# Designing a nanobody against methionyl-tRNA formyltransferase

The target is methionyl-tRNA formyltransferase from Eubacteriales, possibly a single domain of it.

Target sequence: MDFQKNEVTALRIVFMGTPEFAVPSLEMLVREGYEVVTVVTQPDKPKGRGKKTAMPPVKEFAIKNNIEVLQPSKVKTPEFVNAIRDLKPDLLVTAAYGKILPQDVLDIPPYGA

Starting nanobody, numbered sequentially along the chain: QVQLQESGGGLVQAGGSLKLSCTASGLVDNIEAMGWFRQIARKKREFVASIDVEDSSTNYLDSVKGRFIISRDDAKNTLYLQMNSLKPEDTAVYYCAAEVEVEDDKGIYNVIYWGQGTQVTVSS

The two are predicted to dock like this:
Amino acid sequence: MDFQKNEVTALRIVFMGTPEFAVPSLEMLVREGYEVVTVVTQPDKPKGRGKKTAMPPVKEFAIKNNIEVLQPSKVKTPEFVNAIRDLKPDLLVTAAYGKILPQDVLDIPPYGA
Amino acid sequence: QVQLQESGGGLVQAGGSLKLSCTASGLVDNIEAMGWFRQIARKKREFVASIDVEDSSTNYLDSVKGRFIISRDDAKNTLYLQMNSLKPEDTAVYYCAAEVEVEDDKGIYNVIYWGQGTQVTVSS
């Protein structure tokens, strides 16, 4: 089945990733015109001794591209499951997020995770 | 760095049981969660079960609930999967996974480490 360009870009994607090497995957989705409705990434964490909290590279890319960011501290809670469900994602794309996701989250998108 | 070594796989008849083990070594104090995944030939690796180190809460794939029991021995840094009432569709390579908090020049973040897998074959 051939998707037309506008049909493929109508899919609602939630991207999950954290470190710098996950950014190319997110960048490719944005460059190809997919609708990334939210980026899920790990919380901001200290960088180096005595330094300010730094945002994950995936978050930095998302902000630069005006993509909403979600940074849950826990992913196995009803709160997180419901937050993802409310986004109504068609697809979850995971690239080096770094947390083991519960099946309740993985089952949310109809086209898979 | 964390290294994971699985064991306990093998051949079993449908309806039988197996207990998988996974021993973690290296920087094990930073493990925050562990789990089991499986890969059926030519399919994507799928989640089977997980356990959180902090509160021992568990999560299971629906098709294994009531048949599989995940547990962990904190003193031995060993993860277990008790697999009961096995079915031919449970045939897969089973992988141990550990969610580990790491720090490097890019900051502090979580990474998943994987074992090399152990084959479970359920004959009809």

Every structure and outcome here is a computer prediction, not a measurement.

## CDR1 and CDR3

The first mutant changes the nanobody's glutamate 32 to glutamine and glutamate 99 to glutamine, and is predicted to bind worse than the start. Both glutamates, in CDR1 and CDR3 respectively, form salt bridges with the target's Lys99. Neutral glutamine cannot, which may explain why the mutant has no reliable placement on the target.

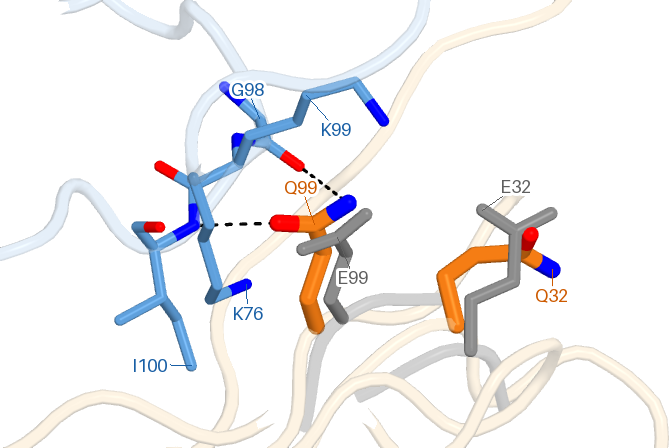
Glutamines at 32 and 99 near target Lys99 and Ile100, with old side chains gray, new ones orange and target residues blue. Here and below, any dashes link polar atoms that lie close in one sampled model; the description keeps to bonds found in a majority of the models.

Changing glycine 107 to valine and tyrosine 109 to arginine, both in CDR3, is expected to reduce affinity. Gly107 only grazes the target, but Tyr109 rests against its Pro19, a ring-to-ring contact that arginine would mimic poorly. The new binding mode is uncertain.

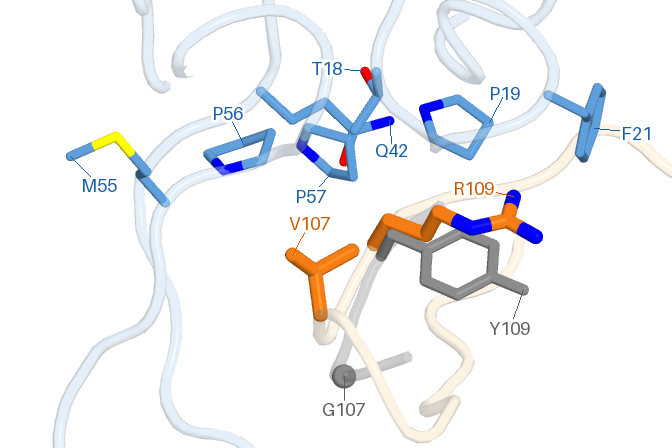
Val107 and Arg109 with target Pro19, Phe21 and Pro56.

Pairing alanine 33 to aspartate with glycine 107 to valine is predicted to improve binding. In CDR1, Asp33 turns a faint contact with the target's Lys76 into a salt bridge and sits against its Ile100. Val107 adds nonpolar contact with target Pro19 and Pro56. Either edit could be responsible, and both enter the running best. Valine's presence here also points to arginine as the previous mutant's problem.

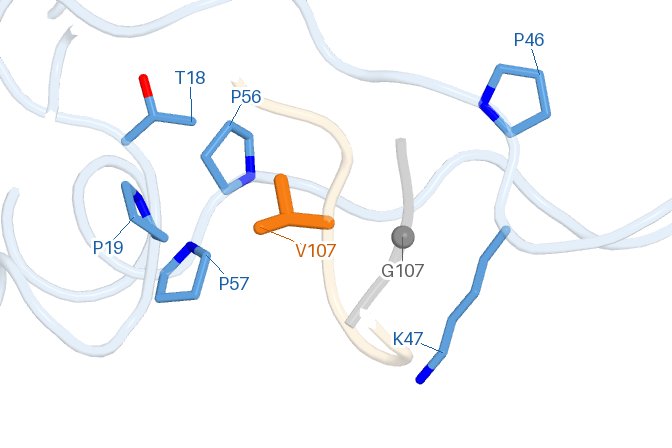
Glycine 107 to valine, with target Pro19 and Pro56.

## The middle and end of CDR3

With aspartate 105 to leucine and lysine 106 to arginine, predicted binding is about the same. Neither side chain at 105 holds a lasting contact. Arg106 trades a light touch on the target's Ala54 for a salt bridge with its Glu20, perhaps too exposed to water to be worth much. Neither edit is kept.

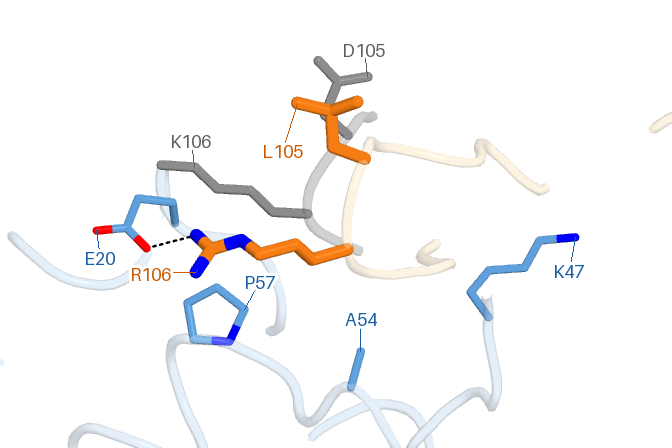
Leu105 and Arg106 with target Glu20 and Ala54.

The mutant combining lysine 106 to leucine and isoleucine 112 to leucine is expected to be a stronger binder. Leu112 keeps isoleucine's contact with the target's Gly98 and also reaches its Ile100, while the nanobody's Tyr109 gains target Phe21. Leu106 only brushes target Lys45 and Ala54, though shedding a positive charge near lysines may help. The pair joins the running best.

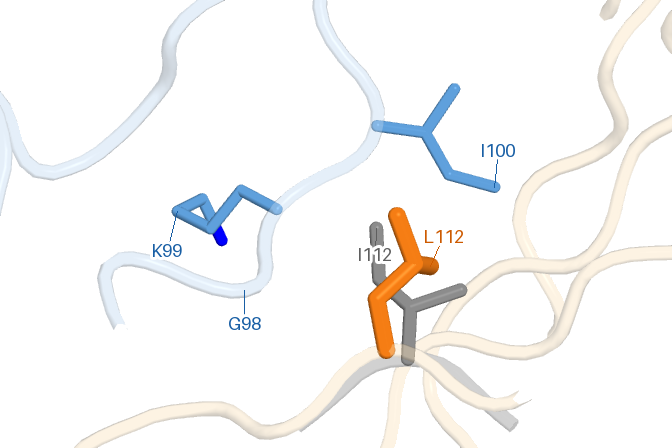
Isoleucine 112 to leucine, with target Gly98, Lys99 and Ile100.

On its own, leucine 106 to histidine is predicted to weaken binding, so leucine stays. Histidine settles against the target's Lys47, but the nanobody's Asp104 and Asp105 lose their backbone hydrogen bonds to target Lys45. The new contact seems to cost the loop its shape.

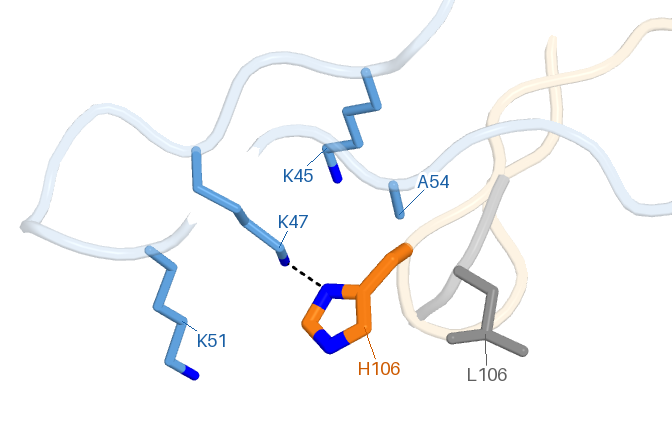
Leucine 106 to histidine, with target Lys45, Lys47 and Ala54.

Isoleucine 108 to valine is expected to give a weaker binder and is dropped. Valine still meets the target's Lys45, and the nanobody's Glu101 gains a salt bridge to it, but Glu103 loses its own and Asp104 loses its backbone hydrogen bond. Isoleucine's extra carbon may help hold the loop around this lysine.

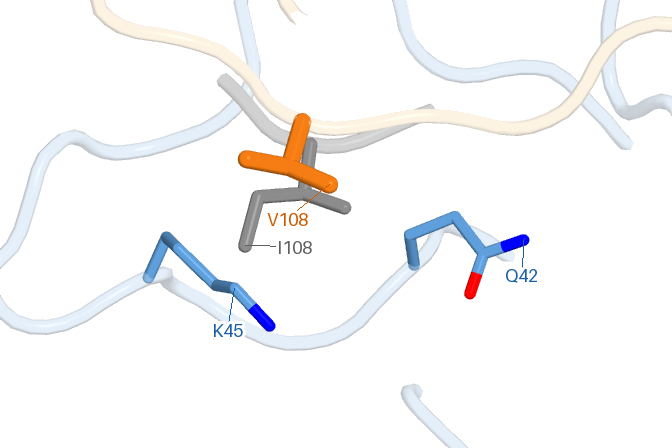
Isoleucine 108 to valine, with target Gln42 and Lys45.

Together, aspartate 33 to glutamate and leucine 106 to tyrosine are predicted to impair binding. Glu33 preserves aspartate's contacts with target Lys76 and Ile100. Tyr106, like histidine, moves to target Lys47, and the nanobody's Glu103 and Asp104 let go of Lys45. That makes tyrosine the likelier culprit, and neither edit is kept.

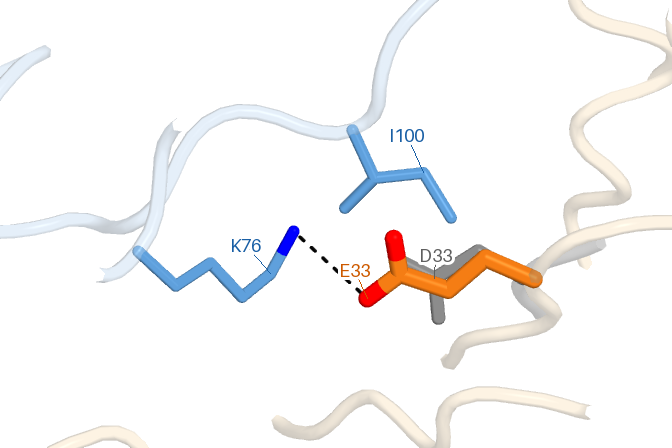
Aspartate 33 to glutamate, with target Lys76 and Ile100.

## The CDR3 base, its flanks and CDR2

A mutant with glutamate 99 to tyrosine and aspartate 105 to histidine is predicted to bind far worse, with no dependable docking position. The nanobody's Glu99 pairs with the target's Lys99 and hydrogen-bonds to the backbone of its Ile100. A bulky, neutral ring is unlikely to do both jobs. Asp105's backbone bond to target Lys45 may suffer too.

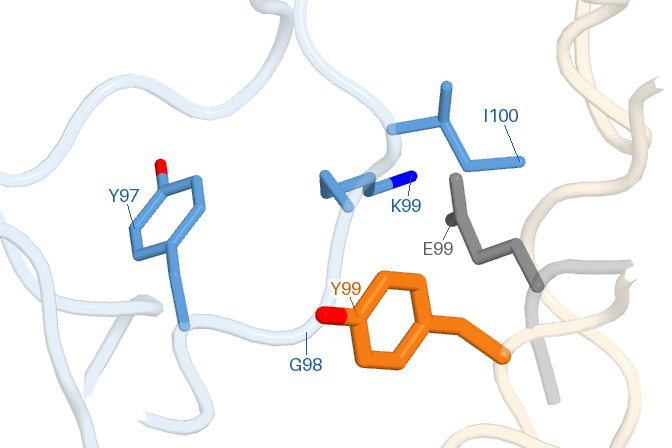
Glutamate 99 to tyrosine, with target Lys99 and Ile100.

Serine 50 to tryptophan in CDR2, with alanine 97 to leucine in CDR3, is expected to reduce affinity sharply. Both small residues lie just within reach of the target's Ile100. Larger ones may crowd it, although the modelled complex is too uncertain to confirm this.

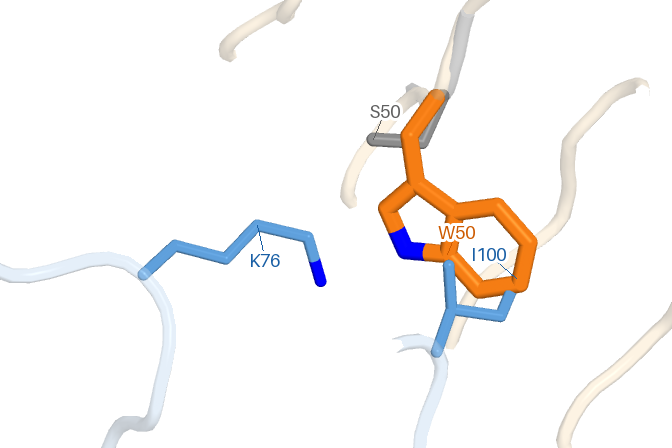
Serine 50 to tryptophan, overlaid on the earlier pose, with target Lys76 and Ile100.

Next come tyrosine 109 to tryptophan and asparagine 110 to arginine, which are predicted to weaken binding greatly. Tryptophan leaves the target's Pro19 and Phe21 for its Gln42, Lys45 and Pro56. Arg110 keeps a hydrogen bond to target Gln42, via the backbone, but loses asparagine's snug fit on Gly98 and Lys99 and brings a positive charge near that lysine. Both changes plausibly hurt.

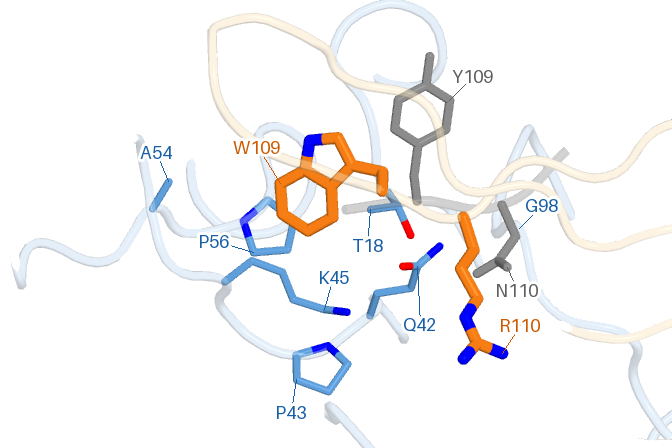
Trp109 and Arg110 with target Thr18, Gln42, Lys45 and Gly98.

Combining asparagine 59 to glutamate with aspartate 104 to lysine is expected to make a much weaker binder. In CDR2, Glu59 stays as marginal to the target's Lys76 as asparagine is. Lys104 loses the backbone bond to target Lys45, and the nanobody's Glu103 and Asp105 detach as well, suggesting that the reversed charge repels that lysine.

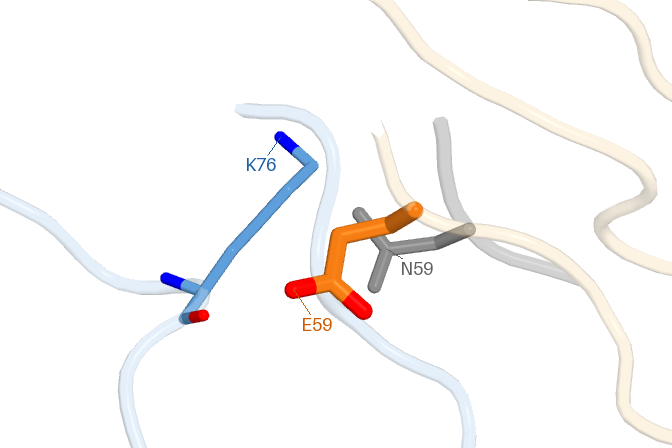
Asparagine 59 to glutamate, with target Lys76.

The mutant with leucine 106 to tyrosine and leucine 112 to isoleucine is predicted to bind worse. Both positions keep their partners, so their own contacts don't explain the result. Elsewhere, the nanobody's Asp55 gains a salt bridge with target Lys74, but residues 103 to 105 again loosen their hold on the target's Lys45.

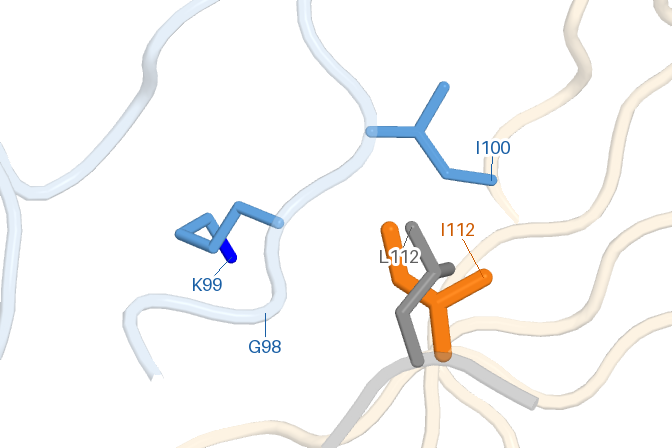
Leucine 112 to isoleucine, with target Gly98 and Ile100.

Asparagine 110 to aspartate, together with leucine 112 to glutamine, is predicted to impair binding severely, and no convincing complex emerges. Aspartate lacks the amide that may serve Asn110's hydrogen bond to target Gln42. Glutamine would put a polar group where leucine covers the target's Gly98 and Ile100.

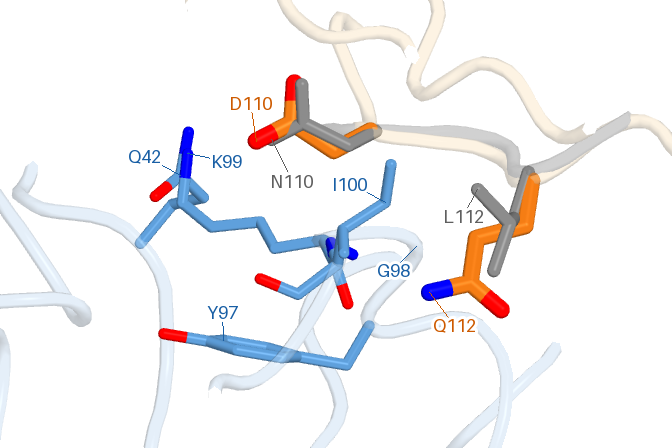
Asp110 and Gln112, overlaid on the earlier pose, with target Gln42, Gly98 and Ile100.

Changing alanine 97 to tyrosine and valine 107 to tryptophan is expected to reduce affinity greatly, leaving the binding mode unresolved. Ala97 borders the target's Ile100, and Val107 nestles among its Pro19, Pro56 and Pro57. Large rings probably overfill one or both sites. The running best still carries only the edits at 33, 106, 107 and 112.

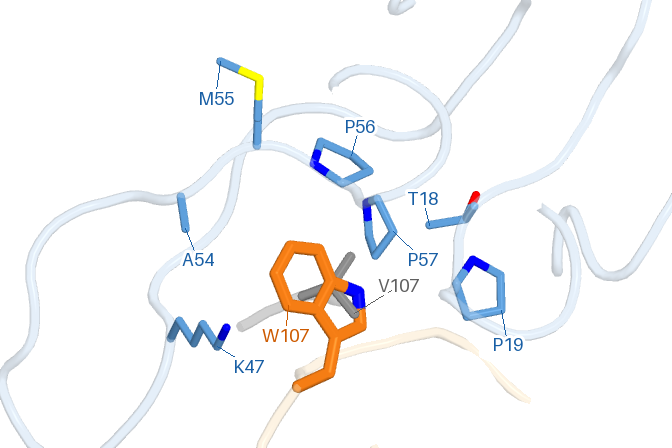
Valine 107 to tryptophan, with target Pro19, Pro56 and Pro57.

## Beside the target's Lys76 and Ile100

Asparagine 59 to valine, alone, is predicted to strengthen binding and joins the running best. Valine turns a glancing contact with the target's Lys76 into a close one, probably favoring the lysine's hydrocarbon stem. The framework's Phe47 also gains target Pro102. These gains apparently outweigh the nanobody's Asp62 approaching the similarly charged target Asp104.

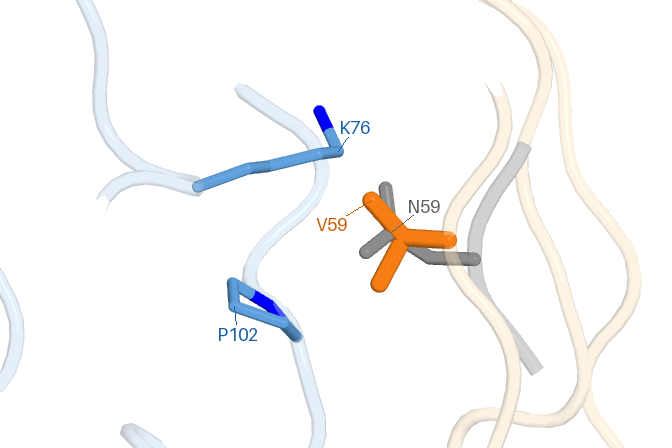
Asparagine 59 to valine, with target Lys76 and Pro102.

With serine 50 to glutamate and valine 59 to isoleucine, the mutant is expected to be a far weaker binder and finds no trustworthy position. Ser50 lightly contacts target Lys76 and Ile100, so glutamate might bury a charge in a tight spot. Isoleucine could also upset valine's fit on Lys76. Both edits are dropped.

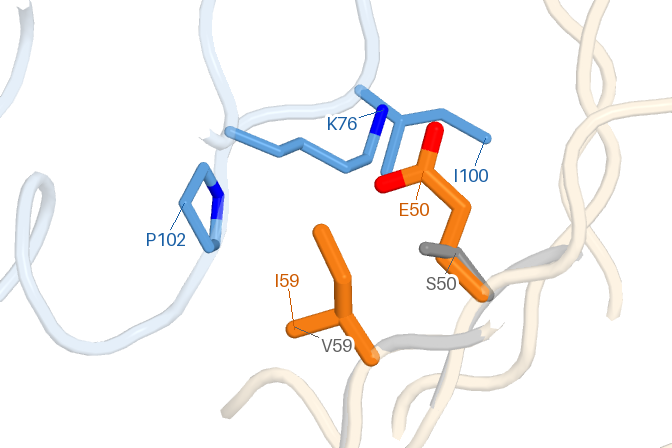
Glu50 and Ile59, overlaid on the earlier pose, with target Lys76, Ile100 and Pro102.

Asparagine 110 to lysine plus leucine 112 to arginine is predicted to bind much worse, again without a reliable structure. Long, positive side chains replace compact, neutral ones beside the target's Gly98, Lys99 and Ile100, where repulsion and poor nonpolar contact are both likely.

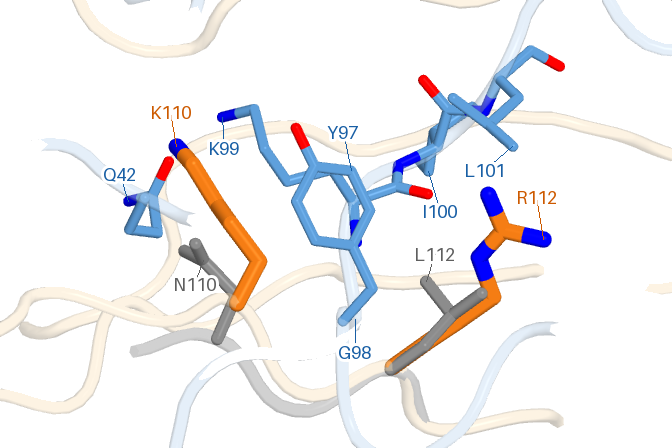
Lys110 and Arg112, overlaid on the earlier pose, with target Gln42, Lys99 and Ile100.

## What the target wants

The best design overall carries alanine 33 to aspartate, asparagine 59 to valine, lysine 106 to leucine, glycine 107 to valine and isoleucine 112 to leucine. It is predicted to bind far better than the start, with moderate confidence in the modelled interface.

Final sequence: QVQLQESGGGLVQAGGSLKLSCTASGLVDNIEDMGWFRQIARKKREFVASIDVEDSSTVYLDSVKGRFIISRDDAKNTLYLQMNSLKPEDTAVYYCAAEVEVEDDLVIYNVLYWGQGTQVTVSS

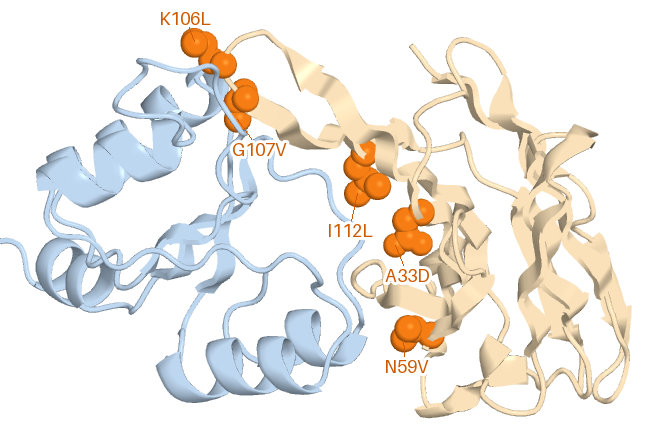
The final complex, with the target pale blue, the nanobody pale orange and side chains that differ from the start as orange spheres.

The predictions favor acidic partners for the target's lysines: Asp33 for Lys76, Glu99 for Lys99 and Glu103 for Lys45. They also favor a CDR3 shape that lets Asp104 and Asp105 make backbone bonds to Lys45, apparently supported by Leu106 and Ile108.

Around those charges, they favor well-fitted nonpolar contacts. The nanobody's Phe37, Phe47 and Leu112 surround target Ile100, Val59 lies along Lys76, Val107 meets the prolines, and Tyr109 covers Thr18, Pro19 and Phe21. Neutral Asn110 supplies a hydrogen bond to target Gln42.

On the nanobody, the predictions argue against enlarging Ser50 or Ala97, replacing Glu99, putting aromatic rings at 106 or 107, making 112 polar, or adding positive charge at 104, 109 or 110. Most of these warnings come from paired edits, so individual blame is uncertain. Throughout, a new contact tends not to pay when it comes with a looser hold on the target's Lys45.